# Side-chain swaps in a nanobody against a KTSC domain-containing protein

The site on this KTSC domain-containing protein from Sphingomonadaceae posed a mixed chemical problem. A binder had to satisfy the backbone of an exposed strand, accommodate acidic and basic side chains along it, and cover a partly hydrophobic helix and loop nearby.

Target sequence: MIDRIGYDDDTGILSISFRDSGKYLYHEVPAVIFEAFCQALSAGTFFNERIKDRFRCVRDPERRRFGPNA

Starting nanobody: EVQLVESGGGLVQPGRSLTLSCAASGFSIINKPMGWYRQAPGKQRELVAAINGTRTKYADSVKGRFTISRDNAKNSIYLQMNSLRPEDTALYYCAILIFRRLSSSRYEWRYYWGQGTQVTVSS

Backbone model:
Amino acid sequence: MIDRIGYDDDTGILSISFRDSGKYLYHEVPAVIFEAFCQALSAGTFFNERIKDRFRCVRDPERRRFGPNA
Amino acid sequence: EVQLVESGGGLVQPGRSLTLSCAASGFSIINKPMGWYRQAPGKQRELVAAINGTRTKYADSVKGRFTISRDNAKNSIYLQMNSLRPEDTALYYCAILIFRRLSSSRYEWRYYWGQGTQVTVSS
Repeated sequence: MIDRIGYDDDTGILSISFRDSGKYLYHEVPAVIFEAFCQALSAGTFFNERIKDRFRCVRDPERRRFGPNA
Repeated sequence: EVQLVESGGGLVQPGRSLTLSCAASGFSIINKPMGWYRQAPGKQRELVAAINGTRTKYADSVKGRFTISRDNAKNSIYLQMNSLRPEDTALYYCAILIFRRLSSSRYEWRYYWGQGTQVTVSS
């Protein structure tokens, strides 16, 4: 379950915080994708269809919680 | 301060109907994505119905039985639940997704949740 979505349009970094799984940083995300994300009926569905496996992703280095438990 | 208050839950027999209400305060719901979610014990919280403007989406398990609606004048959303089944038993949450600009280049989009209202469908 997505809890929070952040975007920095200077860097193209989209951050997604999951309720139980930590925070992930997606790189090189165009602003138009973030704007579409804000308009989505379901953030989870949009993430699975448009974000997941489509952009380079790293876990937030400030979080020691990693892995597929997301 | 964003507050969401759900009401209308209860104990009902299978096949009956309930209407859930979610009253928002502290923010206008106009042009904001909102939805109903539910969580049964030991299960993950799942989307039931979503609304943004005139667009709606439903979980497959409730299509044709549940209807989400919005009343901007009352700053509220509703869930009409018909033909209730035991598997609809859950704690139902209202949620709103609030967009904020944090700086000239940084933006945040965060869920705010109500406390939940219990729906129990049992004979």

In the starting model, the binder's CDR3 loop paired with the target backbone at Asp3, Ile5, Tyr7 and Asp9, while CDR2 met target Gln39, Leu41 and Thr45. Numbering is sequential along each chain rather than by antibody convention, and residues belong to the binder unless assigned to the target. Each design was made from the best one so far, called the parent, and compared with it. All structures and outcomes here were predicted computationally, and none was measured.

## 1. Arg55 to Tyr

Arg55 in CDR2 hydrogen-bonded to the backbone of target Gln39 and lay against target Leu41. On this prediction, swapping it for Tyr would weaken binding, so the parent was kept. The complex could not be modelled reliably, leaving it uncertain whether the rigid ring fitted poorly.

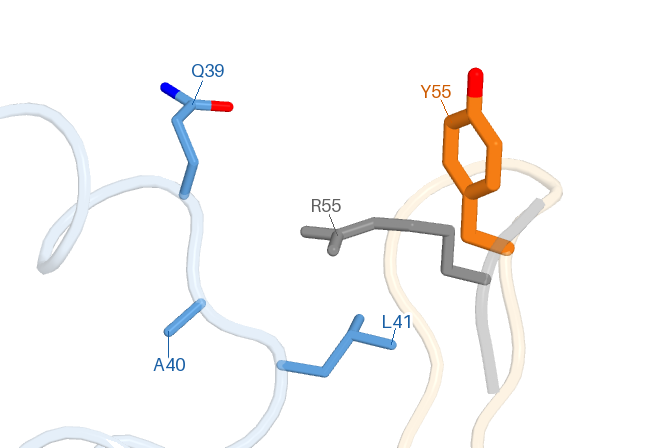
Arg55 to Tyr, with the old side chain in gray, the new one in orange, and target Gln39, Ala40 and Leu41 in blue. The close-ups each come from a single predicted structure, whose polar contacts are dashed; some don't hold up in repeat predictions, and the text doesn't count them.

## 2. Pro33 to Leu, Arg55 to Tyr and Arg106 to Gly

Arg55 to Tyr was combined with swaps of Pro33, which grazed target Cys38 and Ala40, and Arg106, which rested on target Asp8. After these swaps, the binder was predicted to hold the target more loosely than the parent did. No dependable structure emerged. Tyr55 had been unfavorable alone and may have sufficed to cause the decline.

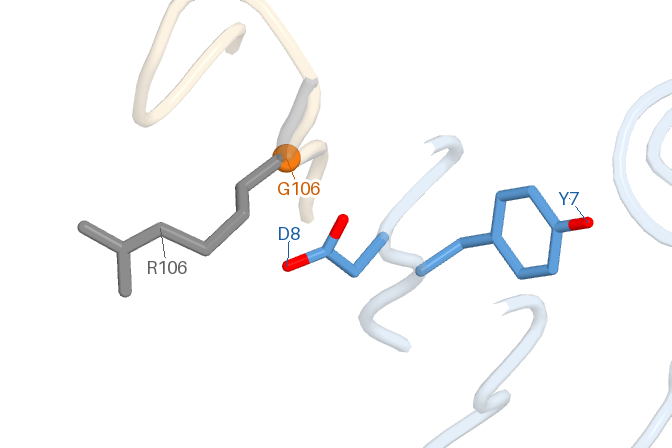
Arg106 to Gly beside target Tyr7 and Asp8.

## 3. Arg55 to Gly

This swap removed the side chain that reached target Gln39 and Leu41. With Gly introduced, the modelled complex was about as tight as before, and the parent stayed. Gly55 lost the hydrogen bond and only brushed target Leu41. The arginine contacts thus appeared dispensable, suggesting that Tyr had brought a penalty of its own.

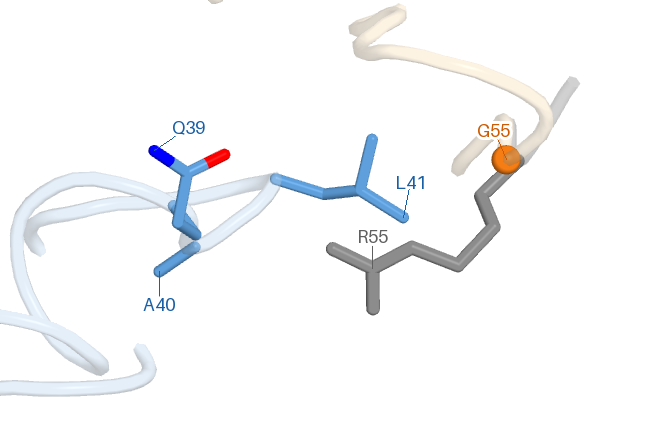
Arg55 to Gly near target Gln39, Ala40 and Leu41.

## 4. Pro33 to Thr, Arg106 to Leu and Glu108 to Tyr

Pro33 lay at the fringe of target Cys38 and Ala40, Arg106 contacted target Asp8, and Glu108 formed a salt bridge with target Arg4. Predicted affinity declined from that of the parent, and the swaps were dropped. The binder's placement was uncertain. Removing the carboxylate that paired with target Arg4 was a plausible cost, but could not be separated from the other swaps.

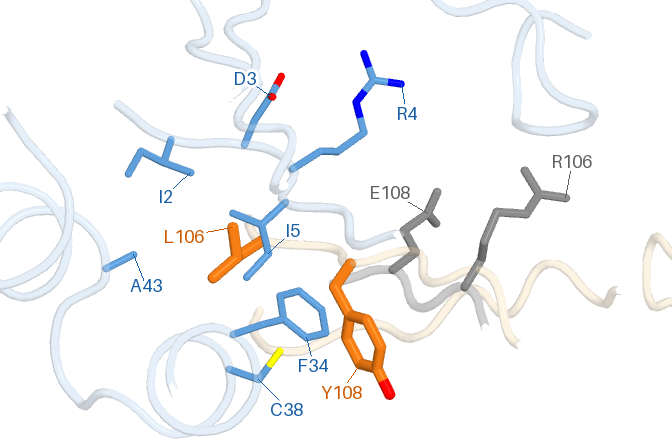
Glu108 to Tyr and Arg106 to Leu, with target residues including Asp3, Arg4 and Ile5.

## 5. Arg55 to Lys, Ser105 to Asn and Tyr111 to Trp

Arg55 met target Gln39 and Leu41, and Ser105 hydrogen-bonded to target Asp8 and Asp10. Tyr111 lay against target Ile2, Asp3 and Ala43. The predicted outcome was a loss of affinity, and the parent was retained. Without a trustworthy model of the complex, the loss could not be traced to any one contact.

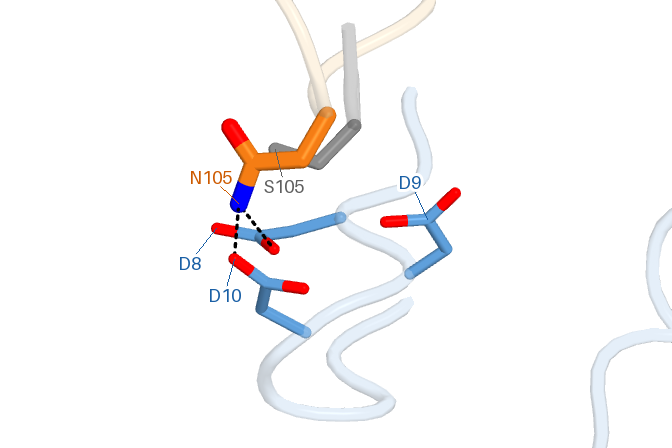
Ser105 to Asn beside target Asp8, Asp9 and Asp10.

## 6. Pro33 to Val

Pro33 in CDR1, which made only glancing contact with target Cys38 and Ala40, was swapped alone. By this prediction, Val would strengthen binding, and the design became the parent. Val33 packed against target Leu41, and Lys57 gained contact with target Ser42. The small branched side chain probably helped by shielding the exposed leucine from water.

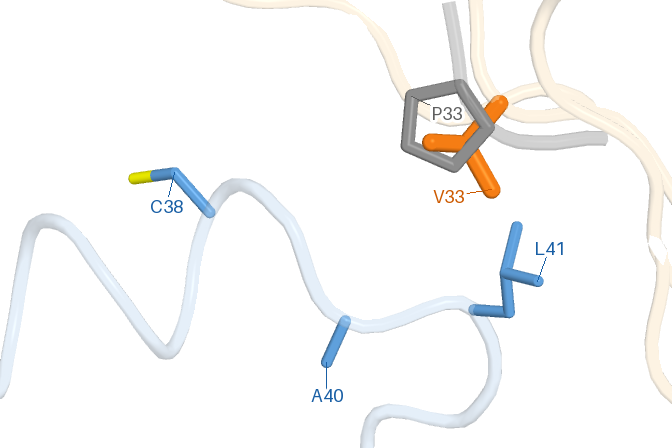
Pro33 to Val near target Cys38, Ala40 and Leu41.

## 7. Thr56 to Val

Thr56 in CDR2 scarcely reached target Leu41, and the swap exchanged its hydroxyl for a methyl group. The binder was then expected to hold on about as tightly as the parent, which was kept. Val56 remained just as peripheral, so its added hydrophobic surface probably had little to cover.

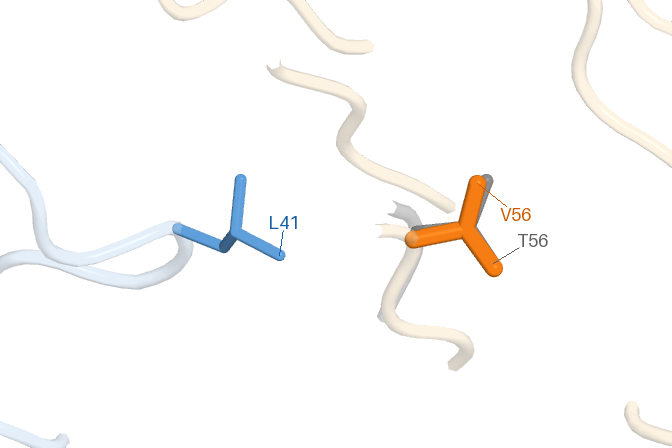
Thr56 to Val near target Leu41.

## 8. Arg106 to Trp

Arg106 in CDR3 rested against target Asp8. When Trp was introduced, the computed complex was weaker, and Arg stayed. Trp106 nevertheless touched more of the target, spanning its Tyr7, Asp8, Phe66, Gly67 and Pro68. That wider contact may not have repaid the loss of a positive charge beside an acidic stretch.

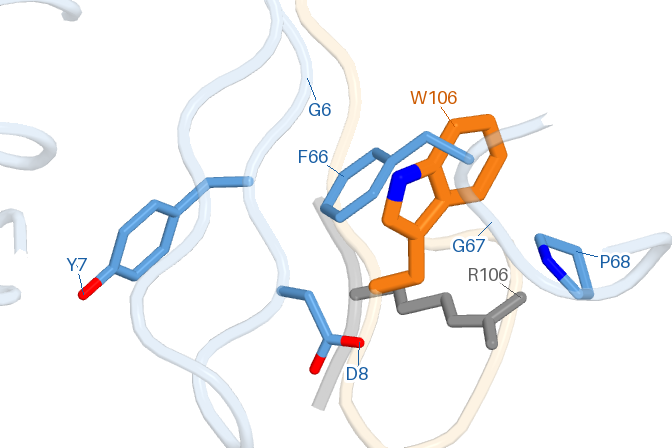
Arg106 to Trp with target Tyr7, Asp8, Phe66, Gly67 and Pro68.

## 9. Leu97 to Arg

Leu97 in CDR3 had no persistent contact with the target. Its swap to Arg improved predicted affinity over the parent and was carried forward. Arg97 hydrogen-bonded to the backbone of target Cys38 and Ala40, while contact with target Ala43 passed from Tyr111 to Trp109. Carbonyls at the end of a helix often lack partners, and the long, positively charged donor probably suited them.

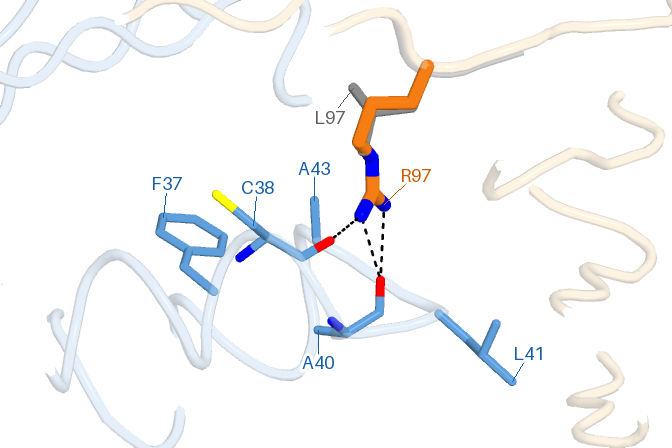
Leu97 to Arg with target Phe37, Cys38, Ala40, Leu41 and Ala43.

## 10. Asn52 to Leu, Phe99 to Leu and Trp109 to Ala

In the parent, Asn52 skimmed target Leu41 and Phe99 contacted target Cys38. Trp109 lay against target Ile5, Phe34, Phe37 and Ala43. The three swaps gave a predicted gain of affinity, and this design became the parent.

Leu52 now met target Gln39, and Leu99 covered target Phe34 and Cys38. Ala109 gave up the ring's packing but kept the backbone hydrogen bond to target Ile5. Elsewhere, Arg45 reached target Met1 and Tyr111 regained target Ala43. Smaller CDR3 side chains may have let the surfaces settle together, although no swap could be credited individually.

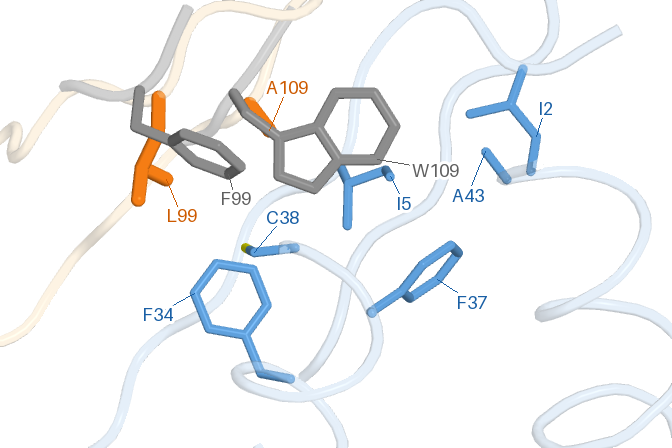
Trp109 to Ala and Phe99 to Leu, with target residues including Ile5, Phe34, Phe37 and Cys38.

## 11. Arg110 to Glu

Arg110 lay against target Arg4, bringing like charges close. On this prediction, reversing the charge would leave binding essentially unchanged, and the swap was not kept. Glu110 formed a salt bridge with target Arg4, against which Glu108 also packed. The cost of stripping water from the charges may have offset their attraction.

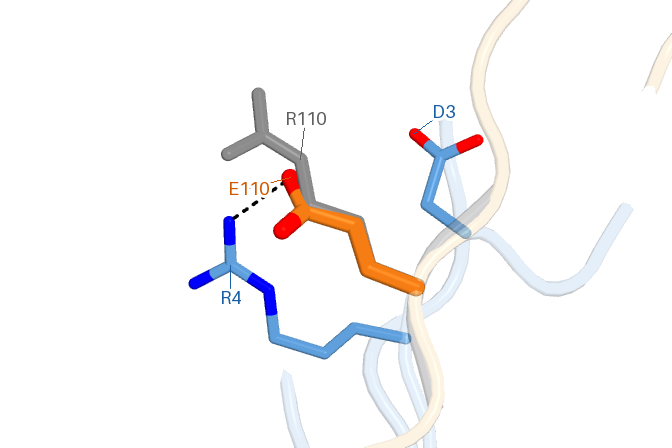
Arg110 to Glu beside target Asp3 and Arg4.

## 12. Ser105 to Asn

Ser105 hydrogen-bonded to target Asp8 and Asp10, and its backbone paired with that of target Asp9. After the swap, the modelled binder held on about as tightly as the parent, which remained in place. Asn105 lost the hydrogen bond to target Asp10 but kept the other contacts, suggesting that this bond contributed little.

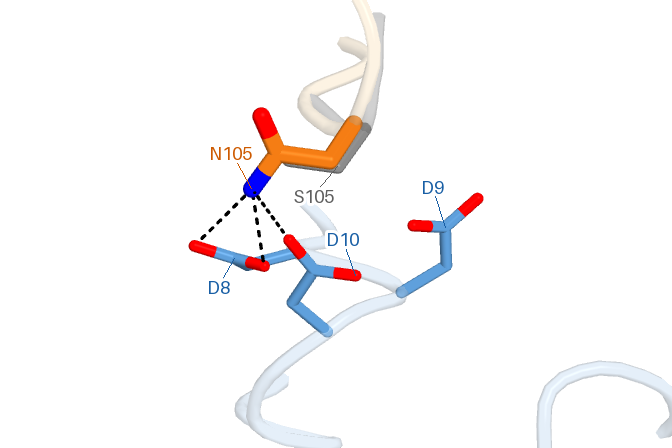
Ser105 to Asn with target Asp8, Asp9 and Asp10.

## 13. Arg110 to Trp

Arg110, still beside target Arg4, was exchanged for a large neutral ring. With Trp in place, the complex was predicted to be weaker, and the parent stood. Trp110 still contacted target Arg4 and removed the like-charge pairing, so the contacts did not explain the decline. Since Glu had been tolerated, the position may have preferred flexible, well-hydrated side chains.

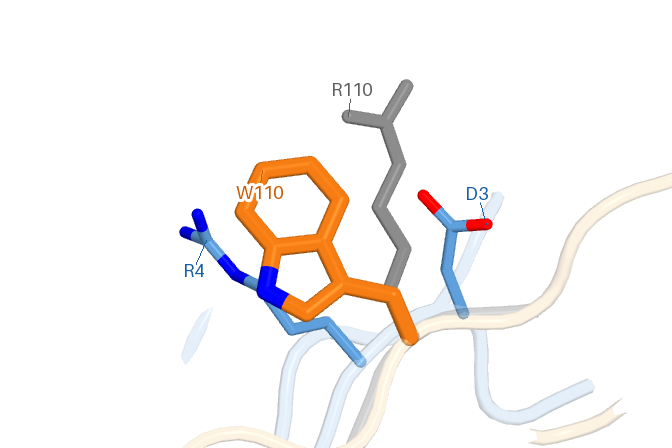
Arg110 to Trp beside target Asp3 and Arg4.

## 14. Arg106 to Thr, Ala109 to Trp and Tyr111 to Ile

Arg106 touched target Asp8, Ala109 paired with the backbone of target Ile5, and Tyr111 rested on target Asp3 and Ala43. Computed affinity fell far below that of the parent, and all three swaps were discarded.

Thr106 still touched target Asp8, and Trp109 recovered its earlier hydrophobic contacts, but Ile111 kept only its backbone bond to target Asp3. Arg97 also lost its hydrogen bond to target Cys38. The returning bulk may have displaced Arg97, although the lost charge at 106 or packing at 111 could also have contributed.

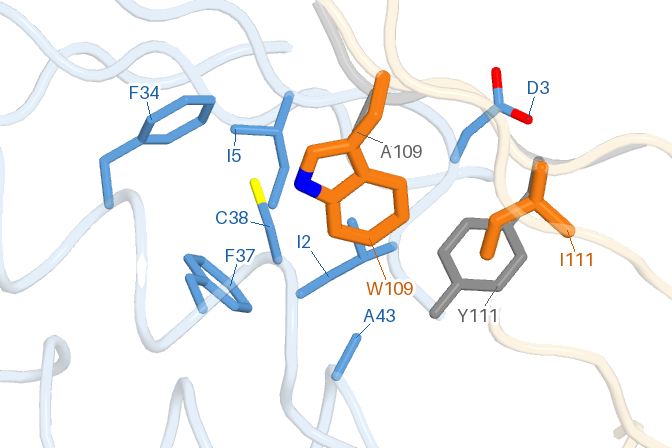
Ala109 to Trp and Tyr111 to Ile, with target residues including Asp3, Ile5, Phe34, Phe37 and Ala43.

## 15. Ser105 to Tyr

Ser105, hydrogen-bonded to target Asp8 and Asp10, was replaced by a much larger residue. The prediction was no appreciable change in affinity, and Ser was retained. Tyr105 lost both bonds but kept the backbone pairing with target Asp9 and the packing against target Asp10. As with Asn, side-chain identity seemed to matter little while the main chain stayed paired.

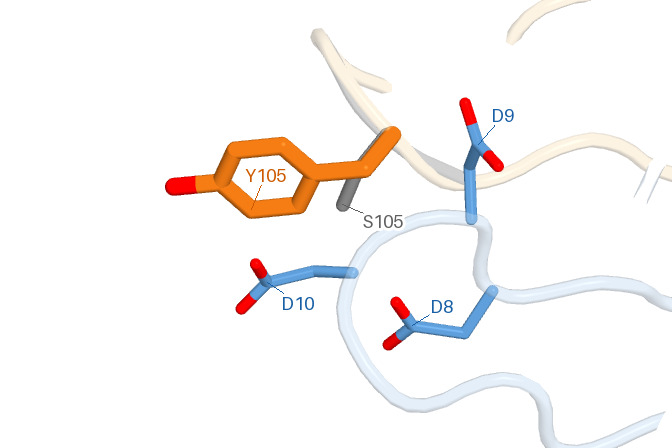
Ser105 to Tyr beside target Asp8, Asp9 and Asp10.

## 16. Ile51 to Phe

Ile51 in CDR2 made only marginal contact with target Leu41. On this prediction, Phe would make binding far weaker, so the parent was kept.

Phe51 itself remained marginal, but its surroundings shifted. Val33 lost target Leu41, Leu47 moved from target Ser42 to Leu41, and Arg55 lost its bond to target Gln39. New contacts from Tyr37 to the backbone of target Leu41 and from Arg97 to target Cys38 evidently did not compensate. The larger ring probably disturbed the nanobody's own packing and reshaped its binding face.

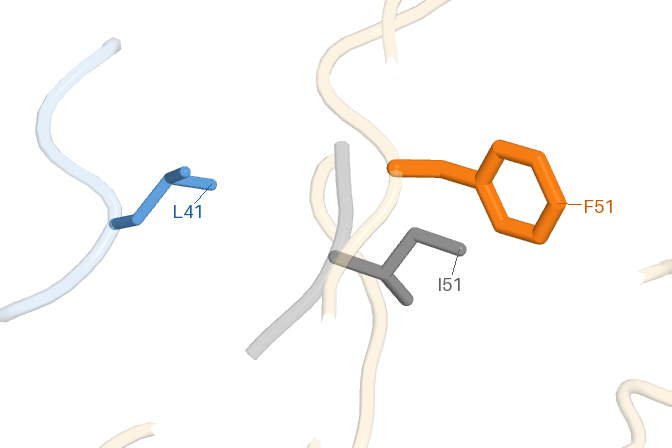
Ile51 to Phe near target Leu41.

## 17. Tyr111 to Glu

Tyr111 paired with the backbone of target Asp3 and lay against both that residue and target Ala43. After the swap, the binder was predicted to hold on about as tightly as the parent, and Tyr stayed. Glu111 kept both interactions with target Asp3 but lost target Ala43. Val33 gained target Gln39, and Arg97 replaced Leu99 in packing against target Cys38. These adjustments may have balanced out, leaving the ring dispensable.

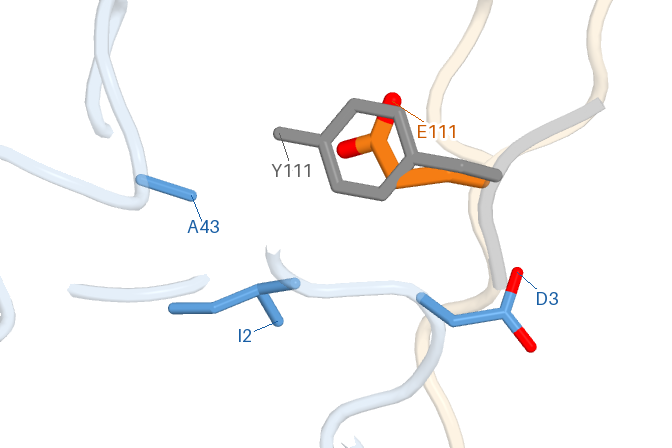
Tyr111 to Glu with target Ile2, Asp3 and Ala43.

## The best design and what the predictions favored

Design 10 was the best overall, with predicted binding far better than that of the start and a confidently modelled interface. It carried Pro33 to Val, Asn52 to Leu, Leu97 to Arg, Phe99 to Leu and Trp109 to Ala.

Final nanobody: EVQLVESGGGLVQPGRSLTLSCAASGFSIINKVMGWYRQAPGKQRELVAAILGTRTKYADSVKGRFTISRDNAKNSIYLQMNSLRPEDTALYYCAIRILRRLSSSRYEARYYWGQGTQVTVSS

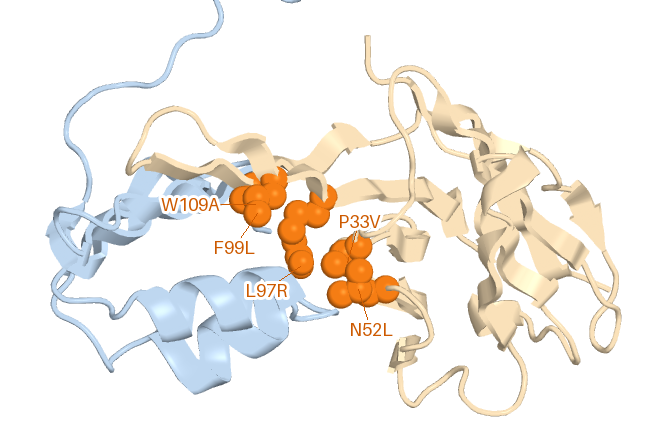
The final complex, with the target in pale blue, the binder in pale orange, and side chains that differ from the start as orange spheres.

The modelled interface rested on two regions. Along the target strand and adjoining loop, binder positions 105, 107, 109 and 111 paired through their backbones with target Asp9, Tyr7, Ile5 and Asp3. Side chains had some freedom here, since Asn or Tyr at 105 and Glu at 110 or 111 made little difference. The predictions favored keeping Arg106 beside target Asp8, as every design that replaced it fared worse, although only Trp was tested alone. Glu108 supplied a salt bridge to target Arg4, but its contribution was never isolated.

At the target helix and the loop after it, the predictions favored a compact hydrophobic residue at 33 against target Leu41, and Arg at 97 to bond with the backbone of target Cys38 and Ala40. Each was supported by a single swap. Aliphatic Leu52 and Leu99 with a small Ala109 were favored as a group.

The predictions disfavored introducing aromatic bulk at 55, 106 and 110, and especially at 51, which hardly touched the target. They favored a binder that preserved the backbone pairing and fitted closely around target Leu41, while wider contact from a large side chain was not in itself an advantage.